User: The target is a DsbA family protein from Campylobacter anatolicus.

Target sequence: MKIPFFTKTFKALLISTLISTSAFSFTQGVDYDILPTRIDVPTPSLTKVFNYSCVYCYRFDKSVTQKLMSKLEGVKFIPMHLDSKGKFGETTSKILASMLALDEKNGIDVFNDKSKFKQAKFTIYKSTHDKKEELSKDAFIAMALKAAKISQSEYEDALNLPRTQQILSEWANAYDIAKIQGIPAFVVNGKYIININTPQLSIDSMAELVKFLLER

Starting binder: MEFRLNDLEPGRIDENFLDPEARVEHSKRLVERAKGRWSREDRRRWLRNQVPRDHPLYPAFRRVLLGPR

Expert: Every structure and binding outcome here is a prediction from a modelled interface, not a measurement.

User: The first design has glutamine in place of the binder's Leu5, glutamine in place of Arg23 and phenylalanine in place of Leu30. Leu5 touches target Phe60, Val64 and Leu201, while Arg23 meets target Gln181 and Leu30 target Val30. What happens?

Expert: Predicted binding is reduced, and no reliable pose emerges. Polar glutamine may suit Leu5's oily patch poorly, but any of the substitutions could be responsible.

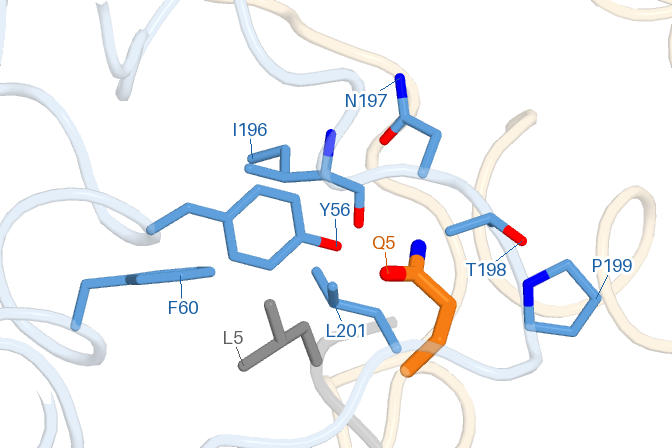
Glutamine in place of Leu5 near target Phe60 and Leu201, with the old side chain gray, the new one orange and target residues blue. Throughout, dashed lines are the polar contacts of just the one model drawn; the text goes by what most predictions agree on, which may be fewer bonds.

User: What about glutamate in place of both Arg4, which grazes target Gln200 and Leu201, and Arg37, which forms a salt bridge with target Asp31?

Expert: The predicted effect is negative, with the binder's placement uncertain. Repulsion between Glu37 and target Asp31 is one possible cause.

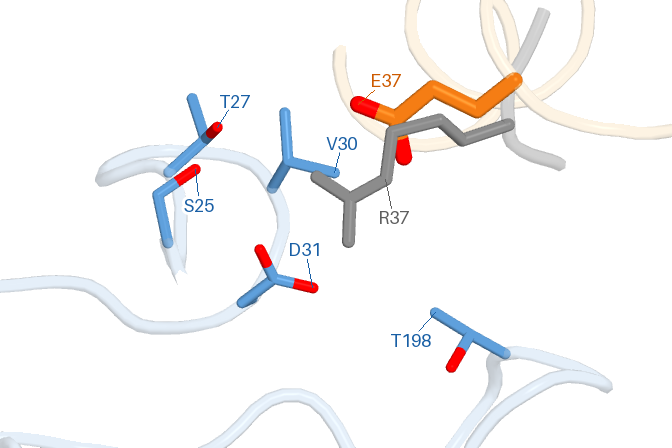
Glutamate in place of Arg37 near target Thr27 and Asp31.

User: And aspartate in place of Glu9, a loop residue resting against target Tyr56?

Expert: Predicted binding is greatly improved, making this the working design. Asp9 keeps the Tyr56 contact and forms a salt bridge with target Arg59. Binder Arg4 gains a hydrogen bond to target Pro199's backbone, while Arg37 trades target Asp31 for Thr27. The shorter side chain may help through both the new charge pair and a resettled interface.

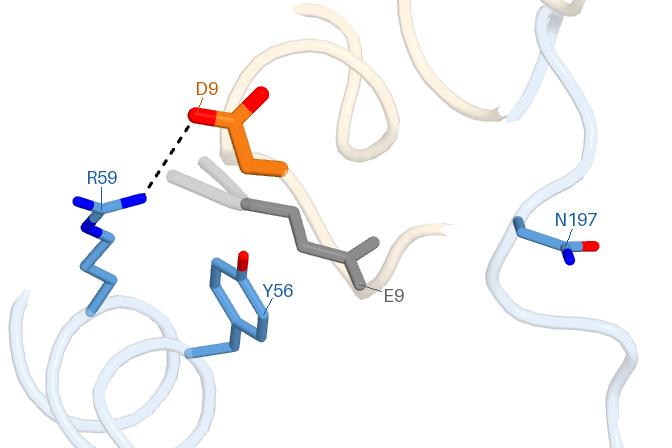
Aspartate in place of Glu9 near target Tyr56 and Arg59.

User: Suppose it takes proline in place of Arg4 and glutamate in place of Arg23. These arginines hydrogen-bond to the target backbone at Pro199 and Gln181, respectively.

Expert: The predicted effect is strongly negative, and the pose is unresolved. Neither new side chain can donate those hydrogen bonds, and proline might also distort the loop.

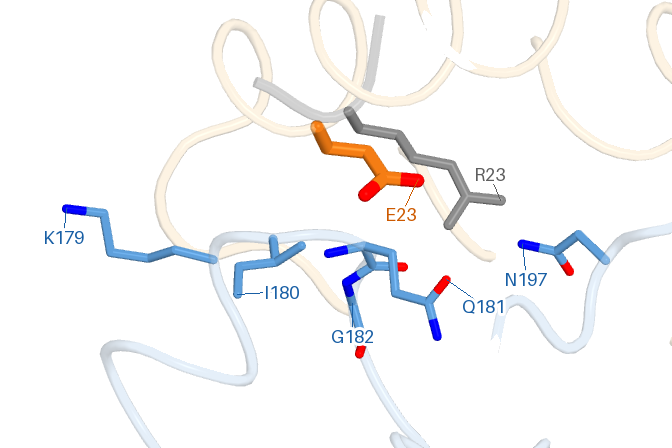
Glutamate in place of Arg23 near target Lys179 and Gln181.

User: How about asparagine in place of Phe3 and methionine in place of Leu5? Phe3 brushes target Ile203 and its neighbours; Leu5 nestles among target Phe60, Val64 and Met206, sharing a backbone hydrogen bond with Leu201.

Expert: Predicted binding is sharply reduced, with no dependable pose. This patch may need leucine's shape as well as its hydrophobicity, though losing Phe3 could also matter.

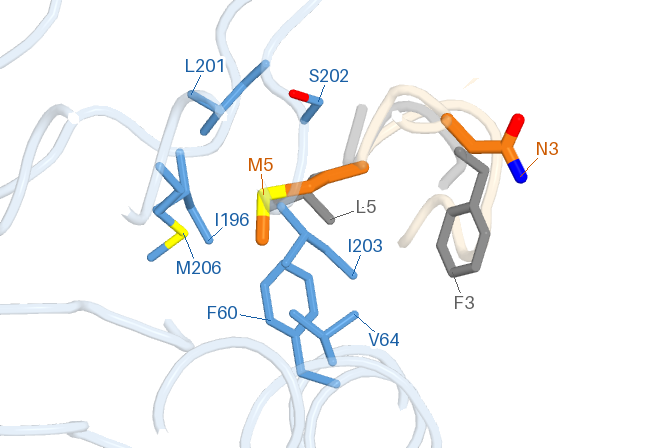
Methionine in place of Leu5 and asparagine in place of Phe3, near target Phe60, Leu201 and Ile203.

User: Consider glutamine in place of Asp9, arginine in place of Phe17 and methionine in place of Arg23. On the target, Asp9 contacts Tyr56 and Arg59, Phe17 touches Leu82, Lys85 and Ile183, and Arg23 bonds to Gln181.

Expert: Predicted binding is improved, and this becomes the working design. Gln9 keeps Tyr56 without the salt bridge, Met23 touches Gln181 without the hydrogen bond, and Arg17 finds no lasting partner. Binder Leu8, Arg12 and Asp19 gain contacts with target Arg59, Tyr56 and Lys179, respectively. These may outweigh the losses, but no single substitution can be credited.

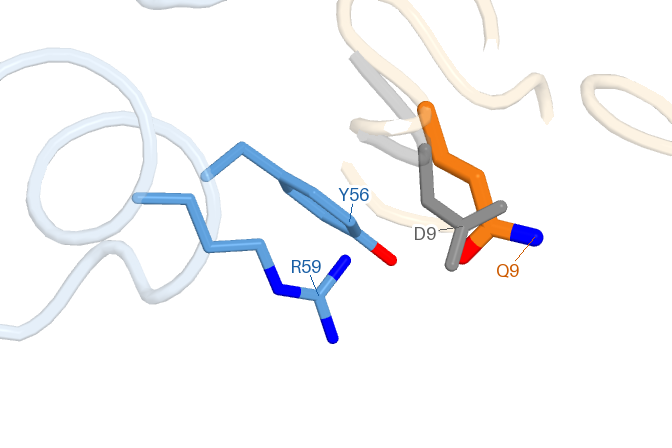
Glutamine in place of Asp9 near target Tyr56 and Arg59.

User: What follows from methionine in place of Gln9, beside target Tyr56, and tyrosine in place of Arg33, which touches target Gly29 and pairs with target Asp33?

Expert: The predicted effect is negative. Met9 touches more of the target, adding Phe60, Ile196 and Asn197, but Tyr33 keeps only Gly29, and binder Gln50 leaves Asn197. The lost salt bridge may cost more than the added packing provides.

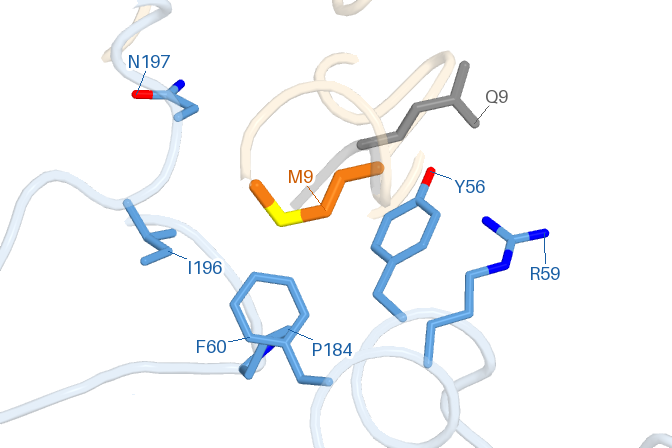
Methionine in place of Gln9 near target Tyr56, Phe60 and Ile196.

User: And isoleucine in place of Leu8, which lies against target Arg59 and Phe60, its backbone hydrogen-bonded to Arg59?

Expert: Predicted binding is reduced. Ile8 touches both residues but loses the hydrogen bond, and binder Arg12 leaves target Tyr56. Branching closer to the backbone probably shifts the loop.

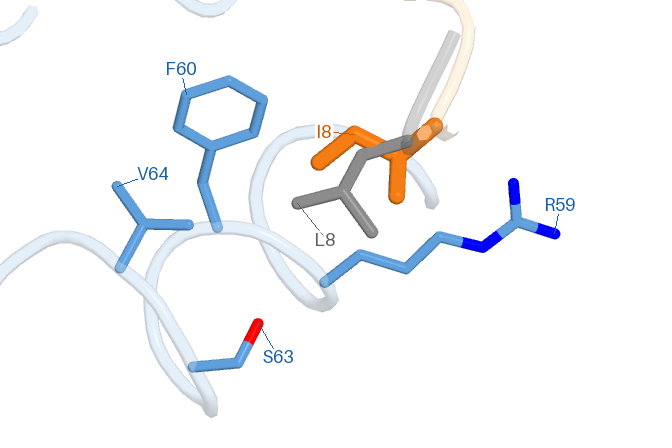
Isoleucine in place of Leu8 near target Arg59 and Phe60.

User: Take phenylalanine in place of both Asn16 and Leu18, with lysine in place of Leu30. Asn16 meets target Gly182, Leu18 target Tyr175, Ala178 and Lys179, and Leu30 target Val30.

Expert: A large negative effect is predicted, without a trustworthy pose. The rings may crowd the loop, and charged lysine may be a poor partner for Val30.

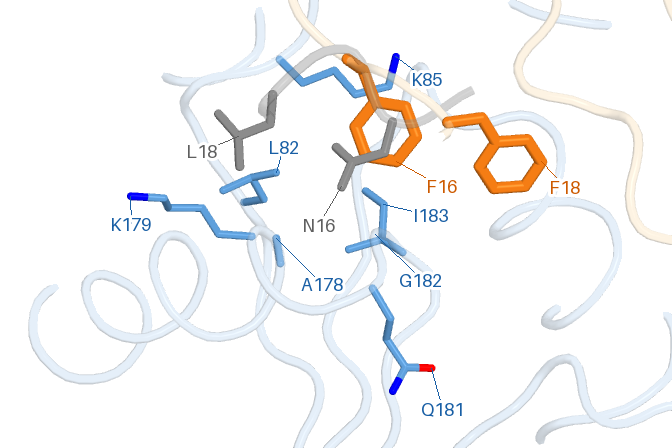
Phenylalanine in place of Asn16 and Leu18, laid onto the working design's pose near target Ala178, Lys179 and Gly182.

User: What about arginine in place of Gln9, serine in place of Ala34 and proline in place of Arg45? The old residues touch target Tyr56, Val30 and Pro199, respectively.

Expert: Predicted binding is greatly reduced, and the binder has no clear placement. Arg9 could repel target Arg59, or proline could disrupt the binder's second helix.

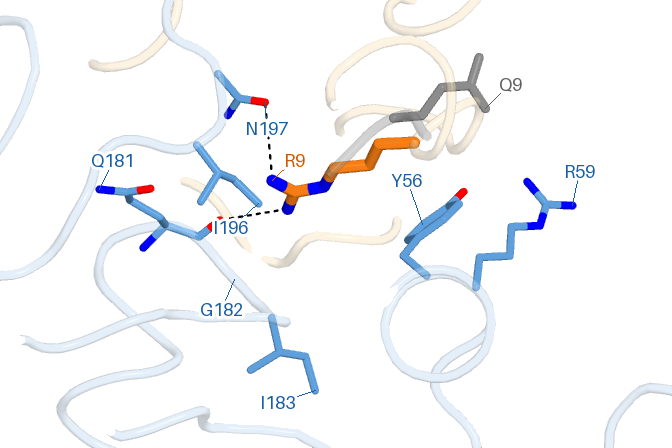
Arginine in place of Gln9 near target Tyr56 and Arg59.

User: And arginine in place of Glu2, which skims target Ser202, with tyrosine in place of Glu15, beside target Tyr56?

Expert: The predicted effect is negative. Arg2 settles against Ser202, Tyr15 adds target Val55, and binder Pro10 and Trp38 gain contacts. However, binder Arg4 loses its bond to target Pro199 and Leu8 its packing against target Arg59, which may matter more.

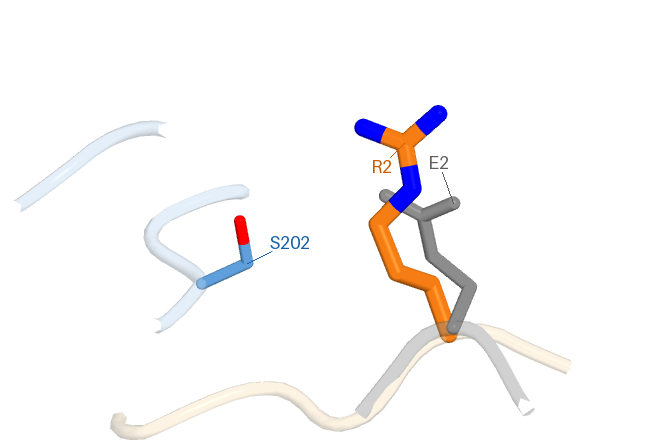
Arginine in place of Glu2 near target Ser202.

User: How does it fare with lysine in place of Arg12, valine in place of Ala22 and methionine in place of Leu30? Arg12 touches target Tyr56, Ala22 grazes target Lys179 and Ile180, and Leu30 meets target Val30.

Expert: Predicted binding is much reduced. Lys12 and Val22 keep similar contacts, but Met30 only brushes Val30. Binder Arg33 loses its salt bridge, and Leu18 and Asp19 leave target Lys179, although Leu18 gains Leu82. Loosening at several places may explain the drop.

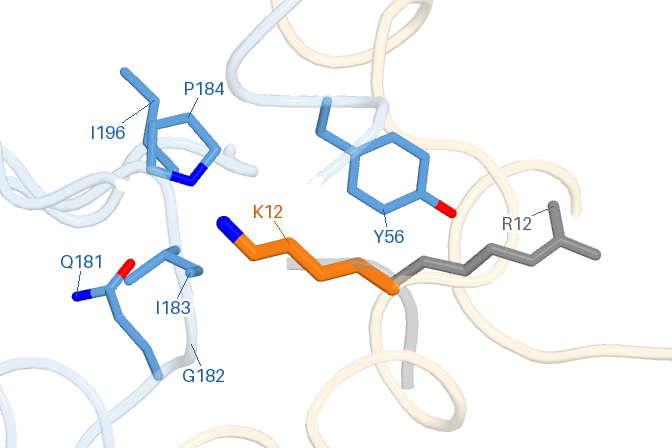
Lysine in place of Arg12 near target Tyr56, Gln181 and Gly182.

User: Consider isoleucine in place of Leu5, asparagine in place of Gln9 and phenylalanine in place of Trp46. Leu5 fills the patch around target Phe60, Gln9 touches target Tyr56, and Trp46 contacts target Pro199 and hydrogen-bonds to Asn197's backbone.

Expert: The predicted effect is strongly negative, leaving the pose in doubt. Phenylalanine lacks tryptophan's hydrogen-bond donor, and isoleucine may fit the patch poorly, but the causes cannot be separated.

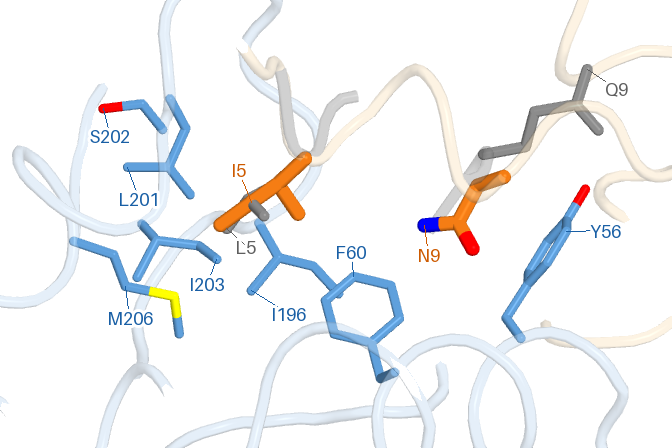
Isoleucine in place of Leu5 and asparagine in place of Gln9, near target Tyr56, Phe60 and Leu201.

User: What about alanine in place of Glu15, against target Tyr56, and asparagine in place of Asp42, which touches target Pro199 and hydrogen-bonds to Gln200?

Expert: Predicted binding is improved, so both substitutions enter the working design. Ala15 still meets Tyr56, Asn42 touches both its partners without the hydrogen bond, and binder Leu18 gains target Leu82. Shedding negative charge may help, though the contacts offer no clear explanation.

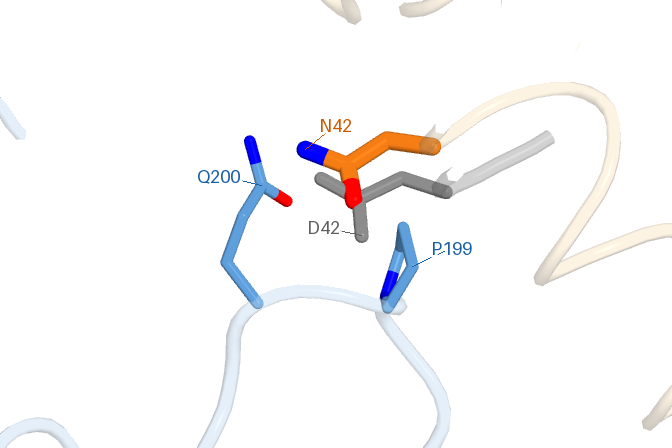
Asparagine in place of Asp42 near target Pro199 and Gln200.

User: And phenylalanine in place of Pro10, whose backbone hydrogen-bonds to target Tyr56, with arginine in place of His26, against target Gln181?

Expert: Predicted binding is sharply reduced, with no convincing pose. Proline may hold the loop in shape, or arginine may fit poorly beside Gln181.

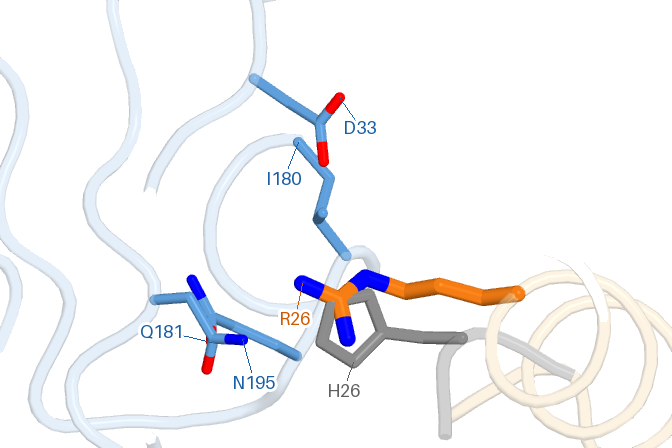
Arginine in place of His26 near target Ile180 and Gln181.

User: What does leucine in place of Arg45 do, where the second helix meets target Pro199?

Expert: Predicted binding is essentially unchanged, and the working design keeps arginine. Leu45 still touches Pro199. Binder Asn6 and Asn42 gain hydrogen bonds while Arg4 loses one. The contact with proline probably needs only a stretch of hydrocarbon, which both side chains offer.

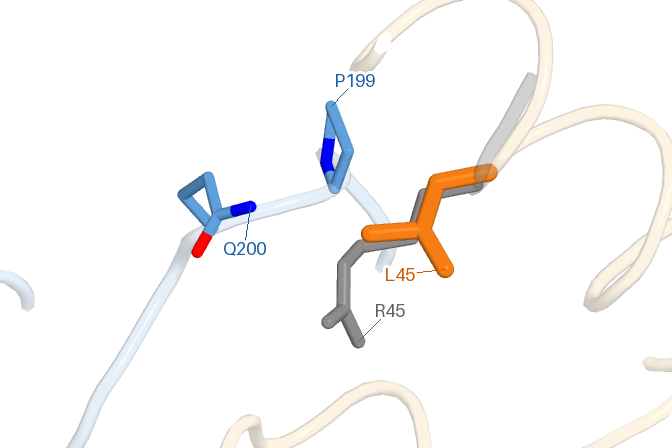
Leucine in place of Arg45 near target Pro199 and Gln200.

User: How about glutamate in place of Arg4 and serine in place of Arg12? Arg4 bonds to target Pro199's backbone. Arg12 now touches target Tyr56, Ile183 and Asn197 and hydrogen-bonds to the backbone of Gln181, Gly182 and Pro184.

Expert: The predicted effect is strongly negative. Neither new residue keeps a stable contact, and binder Gln9 and Asn16 lose hydrogen bonds to the target backbone. Small gains at binder Trp38 and Asn42 apparently cannot replace arginine's long reach and multiple donors.

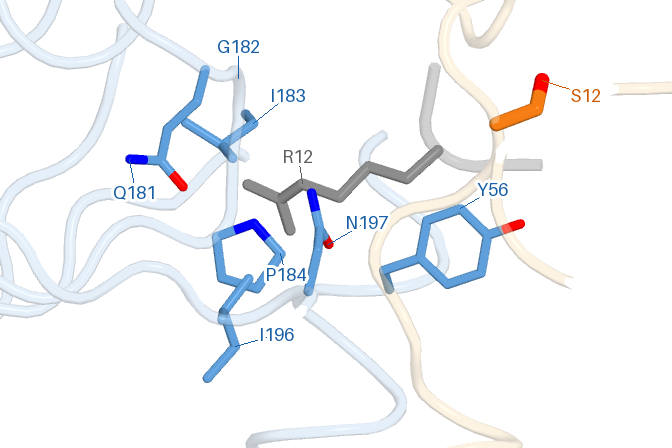
Serine in place of Arg12 near target Tyr56, Gln181, Gly182 and Pro184.

User: Which design is best overall?

Expert: The working design, carrying Gln9, Ala15, Arg17, Met23 and Asn42, has a confidently modelled interface and greatly improved predicted binding over the start.

Its sequence: MEFRLNDLQPGRIDANRLDPEAMVEHSKRLVERAKGRWSRENRRRWLRNQVPRDHPLYPAFRRVLLGPR

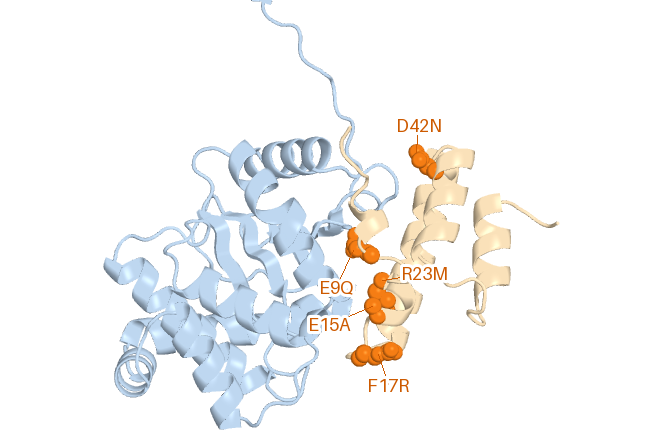
The whole final complex, with the target pale blue, the binder pale orange and side chains that differ from the start as orange spheres.

User: What does this target want from a binder?

Expert: The predictions favor leucines at binder positions 5 and 8 against the hydrophobic patch around target Phe60, and at 18 and 30 against target Tyr175 and Val30. They favor hydrogen-bond donors for the target's backbone: Arg4 at Pro199, Arg12 around Gly182 and Trp46 at Asn197. Binder Arg33 supplies a positive partner for target Asp33. Near target Tyr56, they favor aspartate or glutamine at position 9, proline at 10 and alanine at 15, while position 45 accepts arginine or leucine.

They disfavor reshaping those leucines, replacing those donors, or adding bulk simply to touch more surface. Most of these preferences are inferred from combined substitutions; the clearest individual evidence is for aspartate over glutamate at position 9 and leucine over isoleucine at position 8.